Editing a minibinder against a bacterial CheX-like protein

The target is a bacterial chemotaxis phosphatase CheX-like domain-containing protein.

Target sequence: MKEQHGEIEQKLVKAIFDVFEKMYYLYLEPLDGEESAPEWLASISFTGVLTGCFEALFSEEIAAAMVENSLLLEGDDVTDALREDCLKECVNMICGSFLRLVDSDRIAHLTLPSCSRTKTVPPPGAGGEAGEIRLRFEADGMQVLFRAQIS

Starting minibinder: SSKLKEFRKLIEEEKDLEKVAEKIESYFYEVLDEAIKRGFDEDAKKFEKKMKLIMKGINKFVKNEEAREHVQNILNNFVDLIEELEDFLQ

Modelled complex:
Amino acid sequence: MKEQHGEIEQKLVKAIFDVFEKMYYLYLEPLDGEESAPEWLASISFTGVLTGCFEALFSEEIAAAMVENSLLLEGDDVTDALREDCLKECVNMICGSFLRLVDSDRIAHLTLPSCSRTKTVPPPGAGGEAGEIRLRFEADGMQVLFRAQIS
Amino acid sequence: SSKLKEFRKLIEEEKDLEKVAEKIESYFYEVLDEAIKRGFDEDAKKFEKKMKLIMKGINKFVKNEEAREHVQNILNNFVDLIEELEDFLQ
């Protein structure tokens, strides 16, 4: 179980890096410093090969950079509507890529993603401690946190 | 194109990925110059901006031998961008 959990976490990290690099041209590194408050929460749930939910908490800076890089927009052209659409697409692509890495042969079912503004990070253990993966990254000082709860 | 297939092979086989990146970048500018000659200056600016973001990622990791597979993935993203530019010009 611990060894399988470690393999699942590695596949999740690969899916995150692949999506951020391919779609947003952002090169994530582990965050060792202090967490800043997030501004956006995107989430999606899945069933099939694995069952669970996936959440991403974005700083305002990284959400803006994701829109700017993917759509080649700047400044005031980066609206909240574009951020919401971008962040929803992000979690959908990461989750899809992750589930294919877990089992390329089986079909997974994903919910429609959601996105909202938030200022808080759920504390460790709030959704159950077994099977929770928490990953903290930054690119150029812009922070993102991922939570995956897998049954 | 046959040139892009050659690059994907070089990414897989060559030891010195920094030199592979230099060759791919040189070819990108050949295709970018063609876009400019055809009057697609604004689209060329967009492609070049994406290329520079990709090169930033390559340069961050290319000297770390433990990151070879990671650099290969970024280089394939670079080739994908050139394929997109070539498709745009067709």

All structures and binding effects here are predictions from modelled interfaces, not measurements.

Problem: Rate I74M with D80S as positive, negative or null for affinity against the baseline, the best design so far.

Solution: Negative, the prediction says, so the starting design stays. Both edits sit in the binder's helix 4. M74 rests against target Y27 as isoleucine does, but S80 gives up a salt bridge to target K22, and binder N77 also leaves that lysine. Losing K22 may be the cost, though the edits are not separated here.

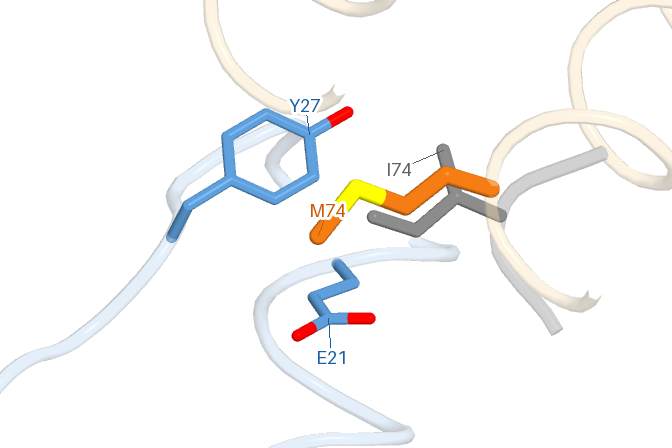
I74M near target E21 and Y27, with the old side chain gray, the new one orange and target residues blue. The close-ups each come from a single predicted structure, whose polar contacts are dashed; only those that persist from model to model count as bonds in the text.

Problem: After K9E, does the binder bind the target more or less avidly?

Solution: Apparently neither; predicted binding looks unchanged. Position 9, in helix 1, has no lasting contact with the target as either residue, which probably explains why reversing its charge matters so little. The baseline stays.

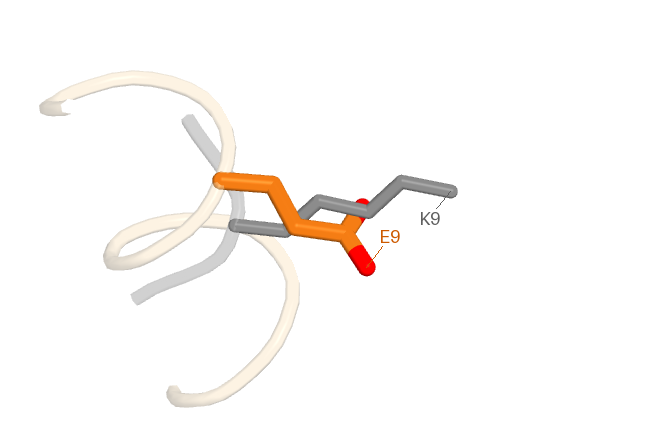
K9E, with no target residue close enough to draw.

Problem: Rank K23L against the baseline: which binds more strongly?

Solution: Neither; they look equivalent in the prediction. This helix 2 position holds no steady contact with the target as lysine or leucine, so the added hydrophobic surface appears to find no partner. The edit is dropped.

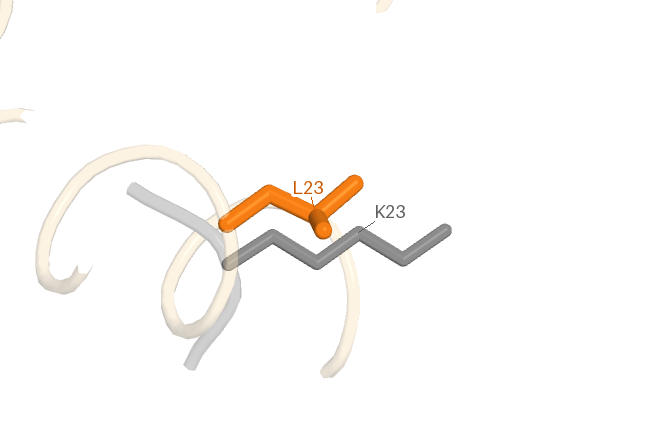
K23L, with no target residue in range.

Problem: Would you expect K50I with N77Q to help the binder engage the target?

Solution: Yes, the pair is predicted to help, and both edits enter the baseline. In helix 3, I50 keeps lysine's contacts with target Y25 and L72, and a nonpolar side chain plausibly suits those partners better. In helix 4, Q77 leaves target K22 to touch Y25 and hydrogen-bond with Y27 and the E21 backbone. Binder D80 loses its salt bridge to K22, and binder L53 its backbone hydrogen bond to Y27. Either edit could account for the gain.

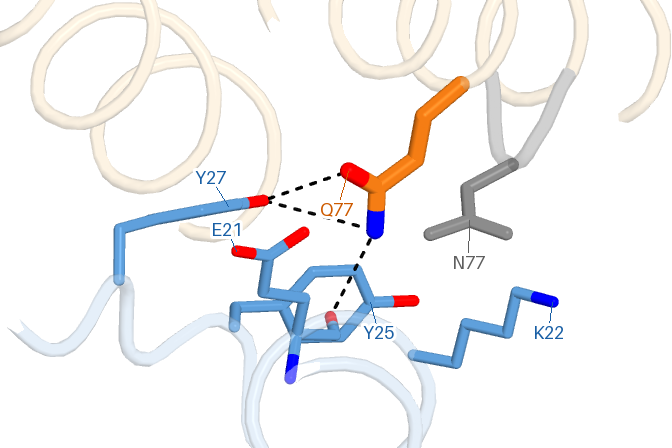
N77Q among target E21, K22, Y25 and Y27.

Problem: Is K5E with H70R positive, negative or null for affinity?

Solution: Positive, by the prediction, and both are carried forward. In helix 4, H70 touches and hydrogen-bonds to target E21. The longer, positively charged arginine forms a salt bridge there, lies against target F17 and hydrogen-bonds to the target's L28 backbone. Position 5, in helix 1, has no stable contact before or after, so H70R is the likelier contributor, though it is not tested alone.

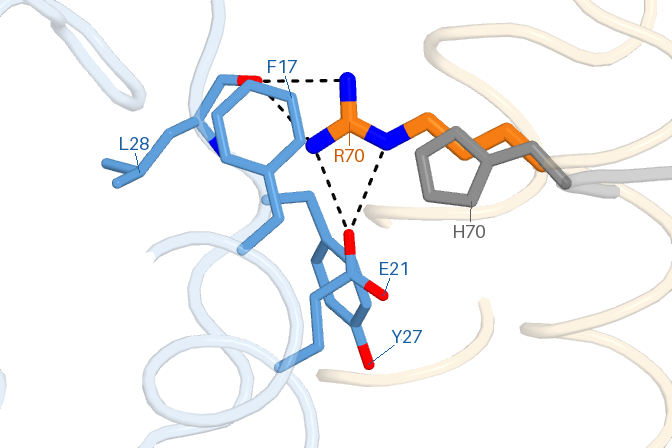
H70R with target F17, E21, Y27 and L28.

Problem: After K49R and R70L, is binding more or less avid?

Solution: About the same, as modelled, so the baseline stands. In helix 3, K49 only grazes the target, whereas R49 hydrogen-bonds to the backbone of target E68, L72 and L73, rests on L72 and forms a salt bridge with E74. Meanwhile L70 gives up arginine's contacts and merely brushes E21, and binder K60 loses a hydrogen bond to the Y27 backbone and its packing against E29. Gains and losses may cancel.

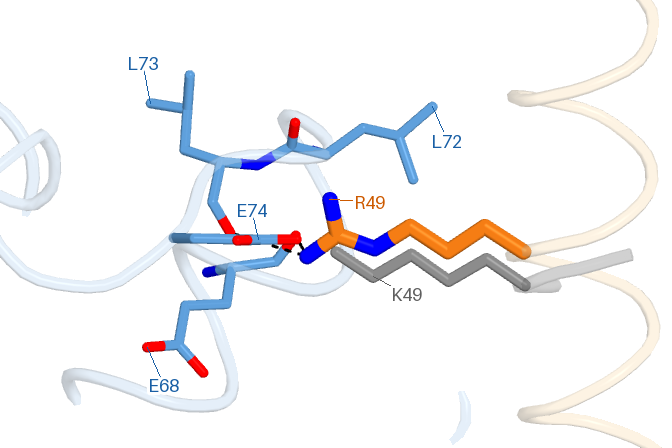
K49R beside target E68, L72, L73 and E74.

Problem: Rank I74M, on its own, against the baseline.

Solution: They look equivalent in predicted strength, and I74 stays. Both hydrophobic side chains lie against target Y27. This hints that D80S drives the first candidate's loss, although the baseline has changed since then.

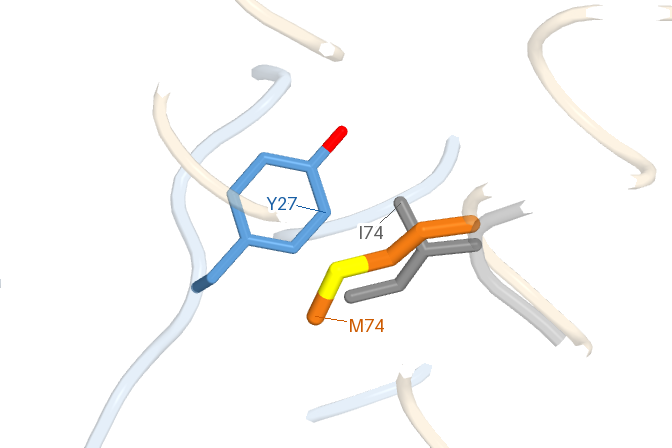
I74M against target Y27.

Problem: Should L53H with I54M help the binder engage the target?

Solution: No, the pair is predicted to hinder engagement severely, and it is dropped. In helix 3, H53 keeps leucine's contacts with target Y25 and N69 and adds a hydrogen bond to N69, while M54 still touches Y25. Binder Q77, however, loses its contacts with target E21, Y25 and Y27. The new shapes may fit poorly around Y25, and an extra hydrogen bond is no guarantee of improvement.

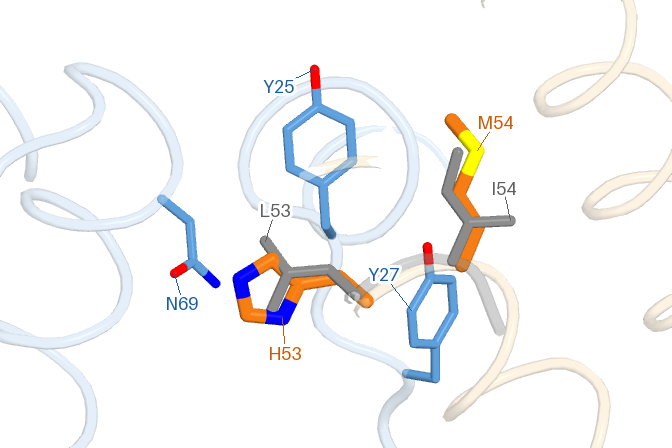
L53H and I54M with target Y25, Y27 and N69.

Problem: Rate L53V with I74F for affinity: positive, negative or null?

Solution: Strongly negative in the prediction, so the baseline holds. L53 ordinarily meets target Y25 and N69, and I74 meets Y27, but this candidate cannot be placed reliably on the target. Valine may be too short or phenylalanine too bulky; there are no trustworthy contacts to decide it.

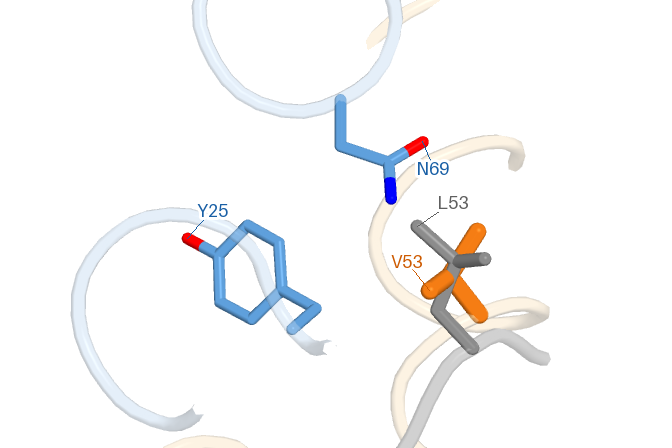
L53V near target Y25 and N69.

Problem: After I54W, does the binder bind more or less avidly?

Solution: Far less avidly, the model suggests, and I54 is kept. Isoleucine touches just target Y25, while tryptophan spreads across E21, K22, Y25 and Y27. Binder L53 regains its backbone hydrogen bond to Y27, but Q77 loses its contacts with E21, Y25 and Y27. The large ring probably crowds a site that fits isoleucine well, despite touching more of the target.

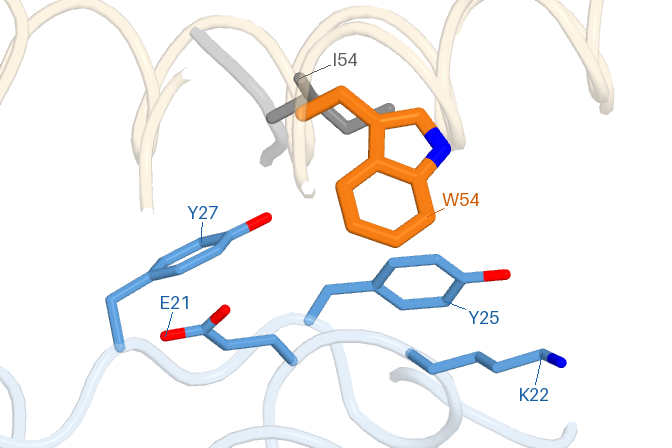
I54W among target E21, K22, Y25 and Y27.

Problem: Which binds more strongly, I74E or the baseline?

Solution: The baseline, by a wide predicted margin, and it stays. E74 still lies against target Y27, but brings a negative charge close to target E21, and binder K60 loses its hydrogen bond to the Y27 backbone. Since neutral methionine is tolerated here, repulsion and the cost of burying a charge are likely reasons.

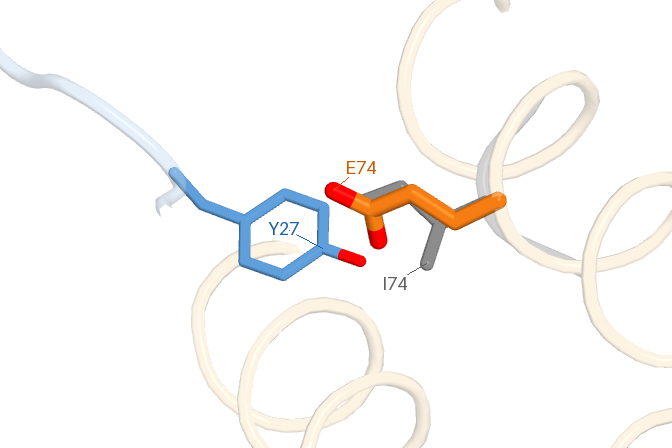
I74E beside target Y27.

Problem: Would you expect L53N with R70Q to help engagement?

Solution: No, predicted binding falls sharply, and both are dropped. Where leucine sits firmly against target Y25 and N69, polar N53 only skims them and Y27. Q70 hydrogen-bonds to target E21 but lacks arginine's salt bridge and its contacts with F17 and L28. A new salt bridge from binder K49 to target E68 does not rescue the candidate. Either edit could be responsible.

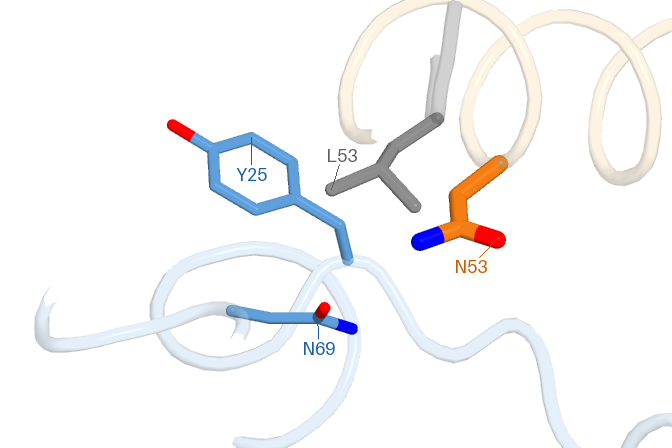
L53N near target Y25 and N69.

Problem: Rate L53M with I54D as positive, negative or null for affinity.

Solution: Negative, as computed, leaving the baseline in place. M53 preserves leucine's contacts with target Y25 and N69, and its backbone hydrogen-bonds to Y27. D54 scarcely reaches the tyrosines, and binder Q77 lets go of both. Replacing isoleucine's nonpolar contact with a short, charged side chain looks the likelier problem.

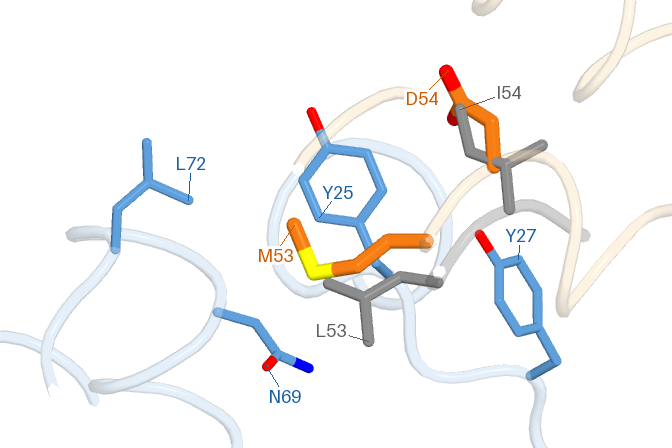
L53M and I54D with target Y25, Y27, N69 and L72.

Problem: After K49R and R70Y, is binding more or less avid?

Solution: Apparently neither, in the model, so neither edit is kept. R49 again gains backbone hydrogen bonds to target E68, L72 and L73, packing against L72 and a salt bridge to E74. Y70 lies against target F17 and Y27 and keeps the L28 backbone hydrogen bond, but gives up the E21 salt bridge. Binder K60 loosens from Y27 and E29 as before. This may be another even trade.

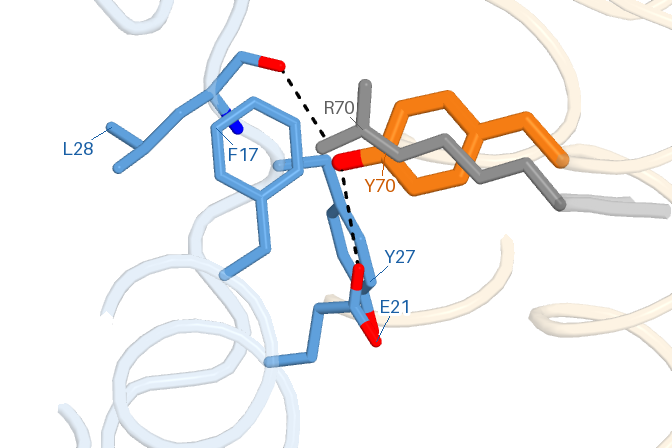
R70Y with target F17, E21, Y27 and L28.

Problem: Rank I50Q with G57L against the baseline.

Solution: The baseline is predicted to bind much more strongly, and it remains. Q50 keeps isoleucine's contacts with target Y25 and L72 and adds a hydrogen bond to Y25. Also in helix 3, G57 lies just beside target Y27, while L57 presses on Y25. Binder R70 gains contact with Y27, but K46 leaves L72, and K60 loses its Y27 hydrogen bond and E29 packing. Leucine may wedge the helix away, though the more polar Q50 could also hurt.

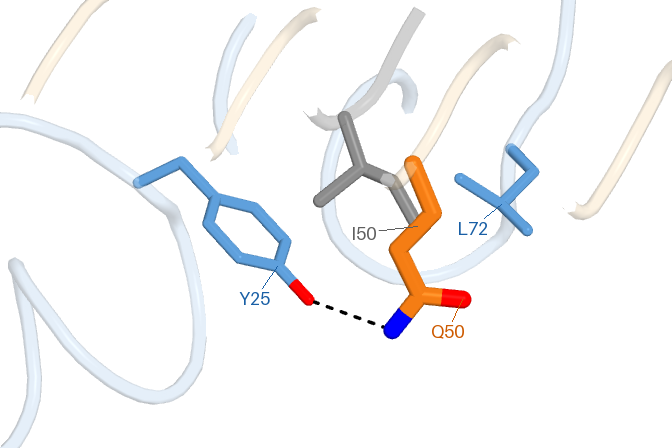
I50Q with target Y25 and L72.

Problem: Would you expect Q77N to help the binder engage the target?

Solution: Yes, it is predicted to help, and it joins the baseline. N77 gives up glutamine's contacts with target E21, Y25 and Y27 and returns to K22. Binder D80 recovers its K22 salt bridge, L53 recovers its backbone hydrogen bond to Y27, and I74 now touches E21. The shorter side chain seems to let its neighbours settle better. That suggests K50I supplies the earlier gain when paired with N77Q.

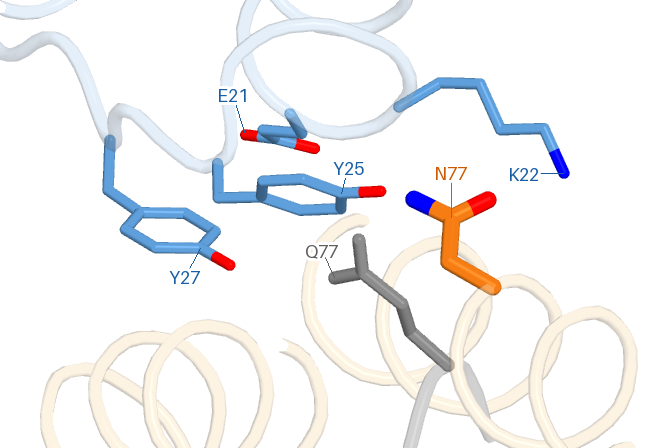
Q77N among target E21, K22, Y25 and Y27.

The best design overall carries K5E, K50I and H70R. Its interface is confidently modelled, and it is predicted to bind far better than the start.

Final sequence: SSKLEEFRKLIEEEKDLEKVAEKIESYFYEVLDEAIKRGFDEDAKKFEKIMKLIMKGINKFVKNEEARERVQNILNNFVDLIEELEDFLQ

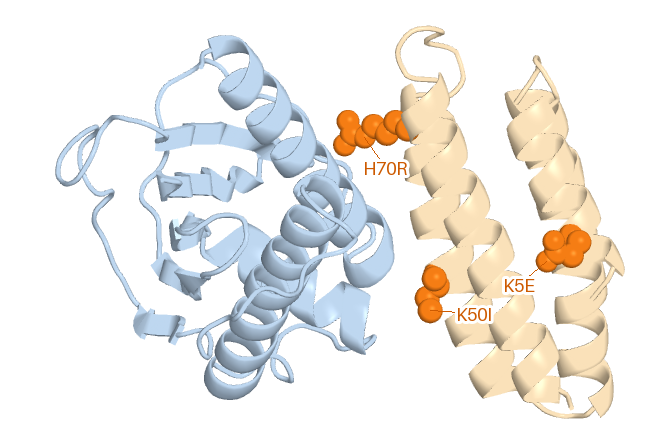
The final complex, with the target pale blue, the binder pale orange and side chains that differ from the start as orange spheres.

For this target, the predictions favor well-fitted nonpolar side chains around its loop tyrosines, Y25 and Y27. Binder I50, L53 and I54 cover Y25, while F61 and I74 meet Y27. Methionine is tolerated at 74, but glutamate is strongly disfavored, as is tryptophan at 54. Candidates with polar residues at 50, 53 or 54, or leucine in place of G57, also fare badly, though each carries a second edit.

Around that core, the predictions favor complementary charges: binder K49 with target E74, K56 with D140, K60 with E29, R70 with E21 and D80 with K22. Position 70 can also take leucine or tyrosine when paired with R49, and position 77 does better with asparagine than glutamine. Above all, the predictions argue against adding bulk or hydrogen bonds at the expense of the fit around the two tyrosines.